The target was a YfiT family bacillithiol transferase from Bacillales.

Target sequence: MVLKDVSNQQLSLHYREGSWDVRTLVHHIADSHLHGYQRTKLILTEDNPAVSTFEENEWVLLEDDKNDIDDSLQLITGIHNRWTRILTSLSEAELNRTMEHPENGVVPLKQMISLYAWHGKHHLEHIKIALRQE

Starting minibinder sequence: MSSSSSGRRLSLSTLERALLRQFRIFLEPLKKALERSASDSEEARELLEMIEEAMEELEEDEEEEE

Predicted starting complex, target first:
Amino acid sequence: MVLKDVSNQQLSLHYREGSWDVRTLVHHIADSHLHGYQRTKLILTEDNPAVSTFEENEWVLLEDDKNDIDDSLQLITGIHNRWTRILTSLSEAELNRTMEHPENGVVPLKQMISLYAWHGKHHLEHIKIALRQE
Amino acid sequence: MSSSSSGRRLSLSTLERALLRQFRIFLEPLKKALERSASDSEEARELLEMIEEAMEELEEDEEEEE
């Protein structure tokens, strides 16, 4: 599915000096939420799994960051559809299962998912700010 | 040829609407799952407040399109 009302010029807008542009923000949401989705499955299938972080500032320098946003919008859609199917089935015990995060230590699933919800809203606000510019 | 740029507000773009829809789809089942756990802990209350705030902001953005 192609999102056709956003021009290449609009995709190049920044929300502040030195920030990522709209294109990069959309790709970053897809990449980061793929991590959250994978972590959810690891938490539910392993005992306190050690998870990795990723170098987001290096990921955005790869060649696929130059792509149109359609593939990342499709990724976000697919990831969220499958992720929500898992979330609707969770018990309280499952929400309290944990992962080991390199910086944050022992993190329960409910907290990890809530932080990804905030992350998505956070970058949507960046996109809104960028698109409101001339 | 140059013309002054418009400073007028713009409605939410199709991109913004698509992302809002996806985040609402994601947030709703999480909110329900936390409510089902029925935890009285301060942690659970804080997580619910974070999600409710995000959902309220999504609703406000939809109203601006009217």
């Amino acid at each position: 599915m192609v999102l056709k009302d956003v021009s290449n010029q609009q995709l190049s807008l920044h929300y502040r000096e030195g920030s990522w542009d709209v294109r990069t923000l959309v790709h970053h949401i897809a990449d980061s939420h793929l991590h959250g989705y994978q972590r959810t499955k690891l938490i539910l299938t392993e005992d306190n799994p050690a998870v990795s972080t990723f170098e987001e500032n290096e990921w955005v320098l790869l060649e696929d960051d130059k792509n149109d946003i359609d593939d990342s919008l499709q990724l976000i859609t697919g990831i969220h559809n499958r992720w929500t199917r898992i979330l609707t089935s969770l018990s309280e015990a499952e929400l309290n299962r944990t992962m080991e995060h390199p910086e944050n230590g022992v993190v329960p699933l409910k907290q990890m998912i809530s932080l990804y919800a905030w992350h998505g809203k956070h970058h949507l606000e960046h996109i809104k700010i960028a698109l409101r510019q001339e | 040829m140059s013309s002054s740029s418009s400073g007028r507000r713009l409605s939410l773009s199709t991109l913004e609407r698509a992302l809002l829809r996806q985040f609402r789809i994601f947030l709703e089942p999480l909110k329900k799952a936390l409510e089902r756990s029925a935890s009285d802990s301060e942690e659970a209350r804080e997580l619910l407040e974070m999600i409710e705030e995000a959902m309220e902001e999504l609703e406000e953005d939809e109203e601006e399109e009217e």

No measurements enter this account, and every structure and outcome in it is a prediction.

The first candidate, E16D, was predicted to be deleterious. E16, on the binder's second helix, had lain against the target's K128 and L131, but with aspartate no reliable binding pose emerged. Since the charge was preserved, the extra reach of glutamate probably mattered.

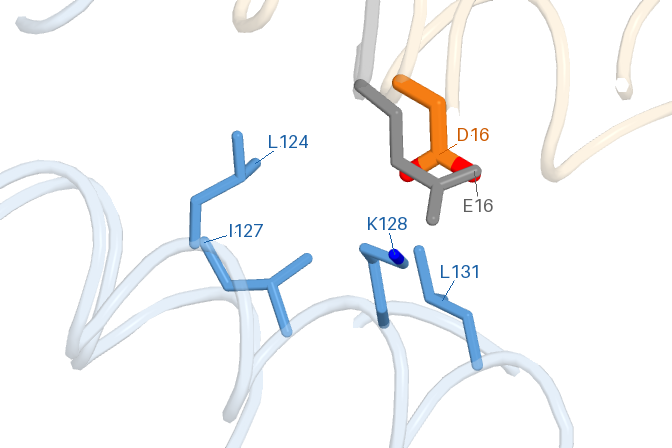
E16D near target L124, I127, K128 and L131, with the old side chain in gray, the new one in orange and target residues in blue. The close-ups each come from a single predicted structure, whose polar contacts are dashed; the text follows the consensus of the predictions, so the two can differ.

E16Q together with L58F was expected to hurt. The first edit kept the length of E16 but removed its charge beside target K128, while the second enlarged a third-helix residue that had only grazed target L124. The complex could not be modelled with confidence, and either edit might have been responsible.

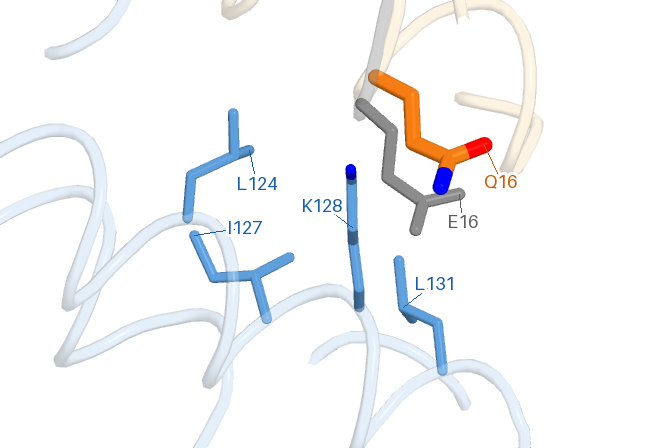
E16Q with target L124, I127, K128 and L131.

For L47A, the predicted effect was neutral. This third-helix leucine had rested on target K110, Q111 and S114, whereas alanine only brushed S114. Packing against these polar residues apparently contributed little, and the starting design remained the running best.

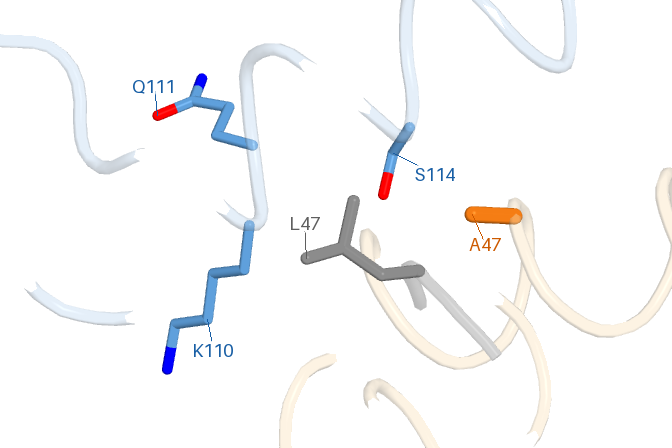
L47A beside target K110, Q111 and S114.

L34F, on the second helix, was predicted to be beneficial. Leucine had packed against target K110 alone; the ring also reached L95 and I113, plausibly covering more nonpolar surface. Elsewhere a few packing contacts disappeared, but binder E43 formed a salt bridge with target K110, and the side chain of binder Q22 gained a hydrogen bond to target H80. This candidate became the running best.

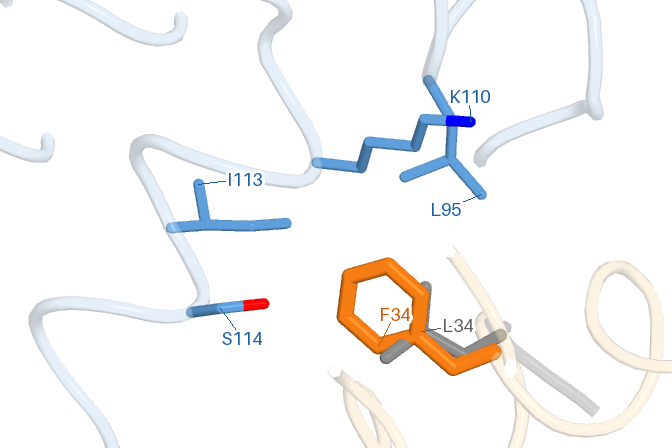
L34F among target L95, K110, I113 and S114.

The pairing of L30F and E43D was expected to hurt badly. Binder L30 had sat against target L87 and I113, and binder E43 had paired with K110, but the candidate had no dependable pose. A ring may have crowded the site, or the shorter acid may have fallen short of the lysine; the two effects could not be separated.

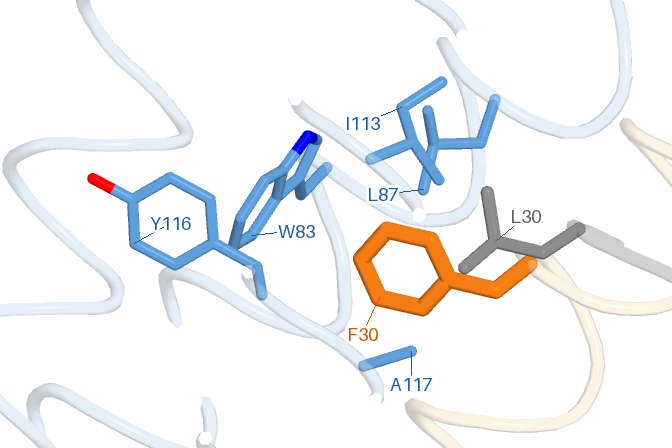
L30F with target W83, L87, I113, Y116 and A117.

Q22L was predicted to be strongly deleterious. On the second helix, glutamine had packed against target I76 and T77 and hydrogen-bonded to H80 through both side chain and backbone. With leucine, the binder could not be placed confidently. Its side chain cannot form hydrogen bonds, which suggested that this site called for a polar group.

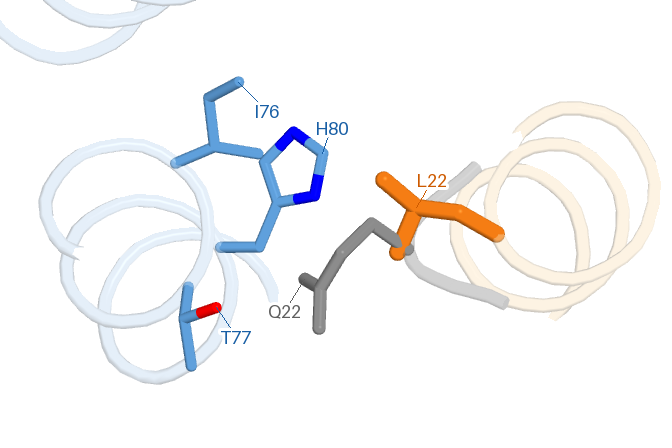
Q22L near target I76, T77 and H80, with the variant laid onto the earlier design's pose.

In the first helix, R9L was expected to hurt. Arginine had made only glancing contact with target R132, and leucine found no lasting partner. So small a change in contacts did not explain the result.

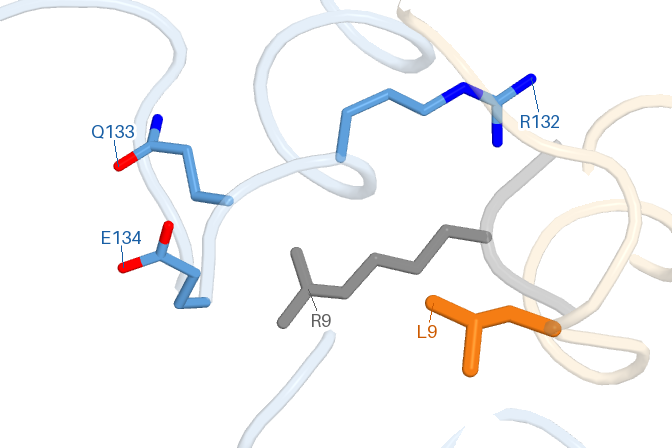
R9L near target R132, Q133 and E134.

S37H came out as neutral in the prediction. At this second-helix position, serine had scarcely reached target E92 and L95, while histidine packed against both, and binder Q22 added a hydrogen bond to target T77. The extra contact brought no evident advantage, and the edit was not kept.

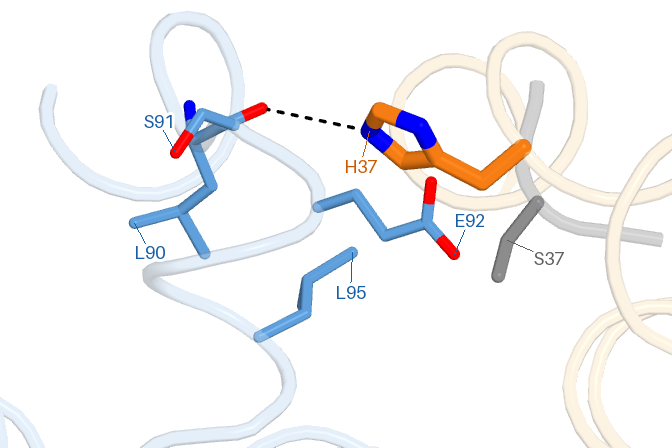
S37H alongside target L90, S91, E92 and L95.

L30P was predicted to be neutral. Proline retained the contact with target I113 but gave up L87, and binder F34 lost its own contact with I113. Although proline usually strains a helix, the site appeared to accept a compact nonpolar residue. The running best kept leucine.

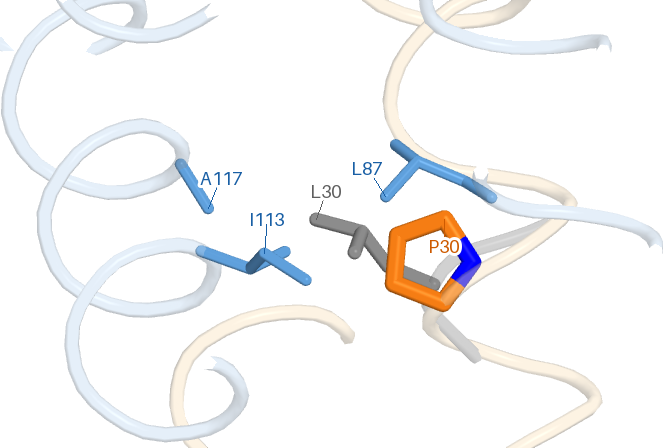
L30P facing target L87, I113 and A117.

With L30I, little change was expected. Isoleucine packed against target L87 and I113 just as leucine had, consistent with their shared size and hydrophobicity, although binder L15 lost touch with target L3. The L34F design remained the running best.

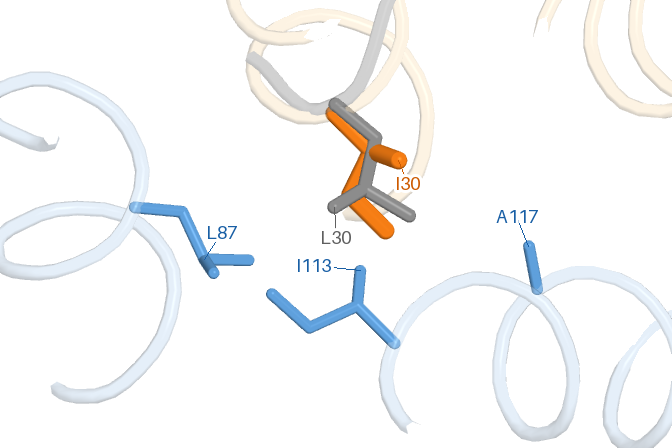
L30I with target L87, I113 and A117.

A33I, on the second helix, was expected to help. Alanine had only skimmed target L87 and L95, whereas isoleucine packed against L95 and K110, probably filling space left open by the methyl group. The pose also shifted: binder F23 traded target I29 and H80 for A117 and K121, and binder T14 lost its backbone hydrogen bond to target D5. The gain therefore need not have been purely local. A33I joined L34F in the running best.

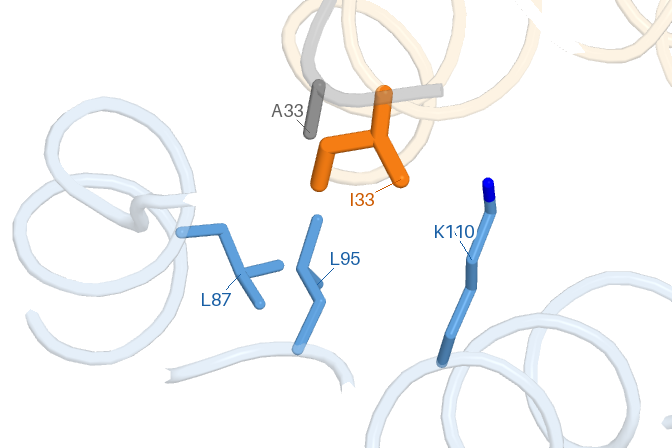
A33I among target L87, L95 and K110.

The prediction for P29G was strongly deleterious. The binder's proline, in the second helix, had packed against target T84 and L87, while glycine hardly reached T84 and T88. Binder Q22 also lost its packing on target I76 and its side-chain hydrogen bond to H80. Removing the ring probably cost both a fitted surface and backbone rigidity.

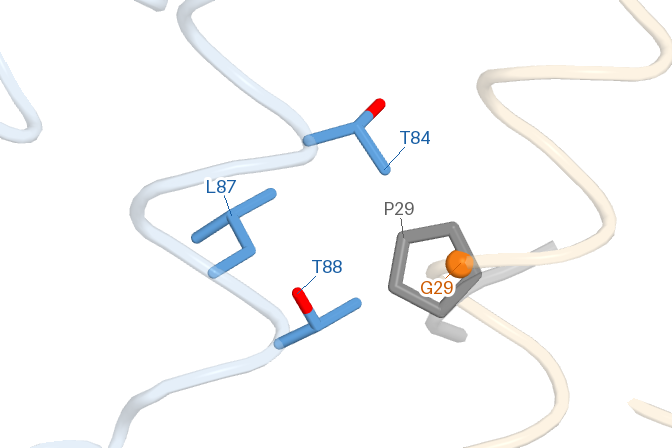
P29G beside target T84, L87 and T88.

A54L, on the third helix, was predicted to be deleterious. Alanine had made no steady contact, and leucine now lay against target K121. Meanwhile binder F23 returned to target I29 and H80 and left A117, and binder F26 lost target H33. The added bulk may have disturbed the seating of the second helix, though the contacts gave no clear cause.

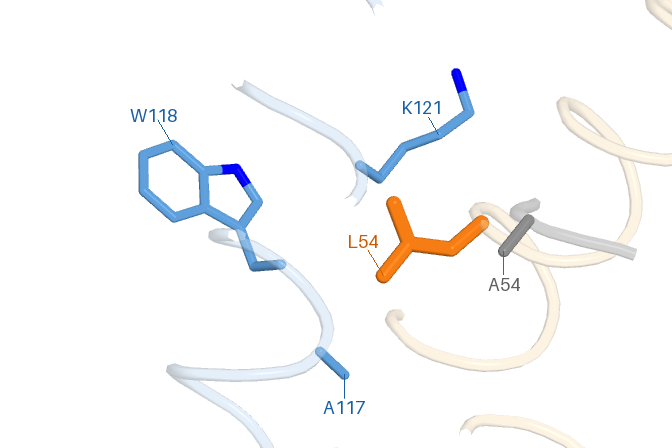
A54L near target A117, W118 and K121, with the old binder laid onto the new pose.

L30I, now in the presence of I33, was expected to make little difference. Leucine had packed only against target I113 in this design; isoleucine added L87 and A117, while binder F26 lost A117. The changes may have offset each other, and the edit was not carried forward.

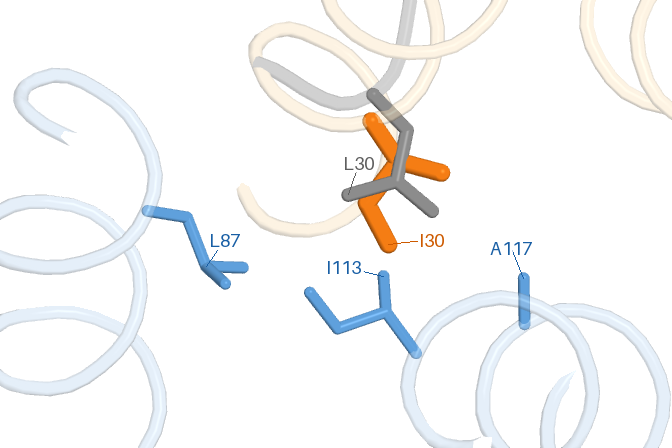
L30I against target L87, I113 and A117.

Q22S combined with L30V was predicted to be beneficial. Serine gave up glutamine's packing on target I76 and T77, but hydrogen-bonded to both T77 and H80 and kept the backbone bond to H80. Valine held the contact with target I113. Nearby, binder I25 gained target H80, and binder F23 moved from A117 and K121 back to I29 and H80. A short polar side chain may have let the helix settle closer, but neither edit could be credited alone. Both entered the running best.

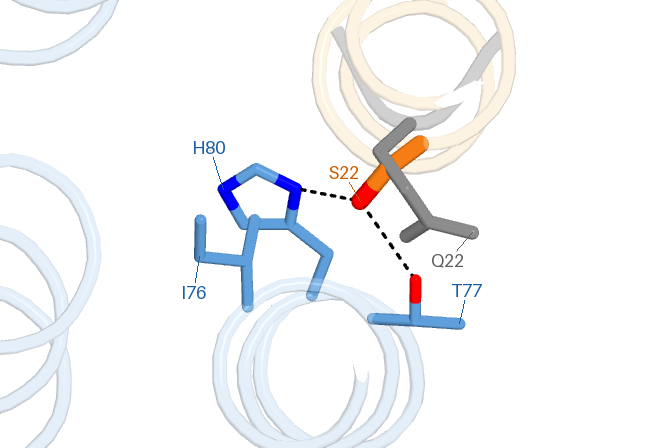
Q22S with target I76, T77 and H80.

S11A was predicted to be neutral. In the first helix, serine had only grazed target R132, and the alanine variant formed a backbone hydrogen bond to it. The hydroxyl seemed dispensable and the new bond of little value, so the running best was unchanged.

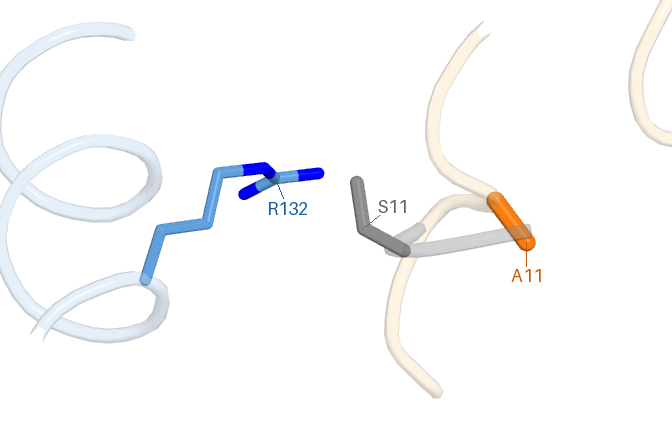
S11A next to target R132.

F26Q was expected neither to help nor to hurt. The second-helix phenylalanine had packed against target H80, W83, L87, Y116 and A117. Glutamine kept only H80 among these packing partners but hydrogen-bonded to the backbone of Y116, while binder I25 gained target T84. These gains may have compensated for the lost ring, and the edit was not adopted.

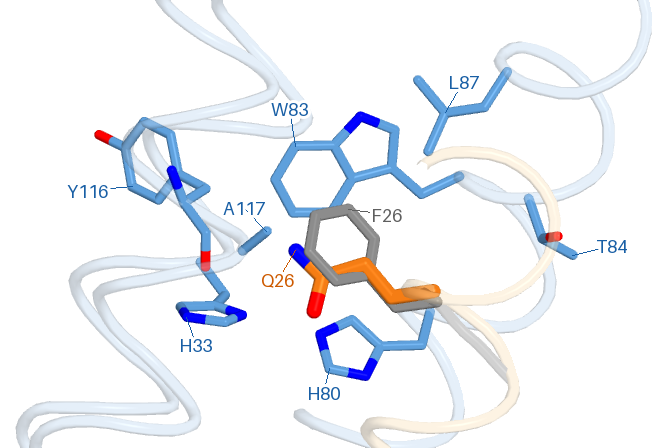
F26Q among target H33, H80, W83, T84, L87, Y116 and A117.

The best design overall carried Q22S, L30V, A33I and L34F. It was predicted to be far better than the starting design, with a confidently modelled interface.

Final sequence: MSSSSSGRRLSLSTLERALLRSFRIFLEPVKKIFERSASDSEEARELLEMIEEAMEELEEDEEEEE

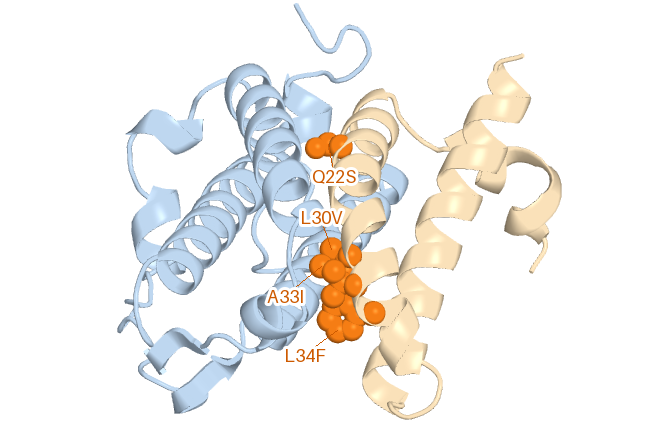
The whole final complex, with the target in pale blue, the binder in pale orange and the side chains that differ from the start as orange spheres.

The predictions favored a binder that laid a largely nonpolar face of its second helix along the target's helices. Binder L15, L19, L20, F23 and L27 covered a surface including target V26, I29, I69, L73, A117 and L124, although none of those binder positions was varied. The clearest gains came from larger hydrophobic side chains at binder positions 33 and 34, isoleucine and phenylalanine, near target L95 and K110. Beside them, position 30 accepted small or medium nonpolar residues against target I113, and position 29 favored proline over glycine against target T84 and L87.

Polar chemistry was favored at binder position 22, where serine or glutamine could hydrogen-bond to target H80, and at position 16, where glutamate lay beside target K128 and L131. Position 26 accepted either an aromatic ring or a glutamine that reached the target backbone, and positions 11, 37 and 47 tolerated the edits tried.

The predictions argued most strongly against leucine at binder position 22, glycine at 29 and the L30F and E43D pair. They also disfavored aspartate at 16, the E16Q and L58F pair, and leucine at 9 or 54. Added contact was not enough in itself: larger side chains were expected to help on the hydrophobic patch around target L95, but not against target K121.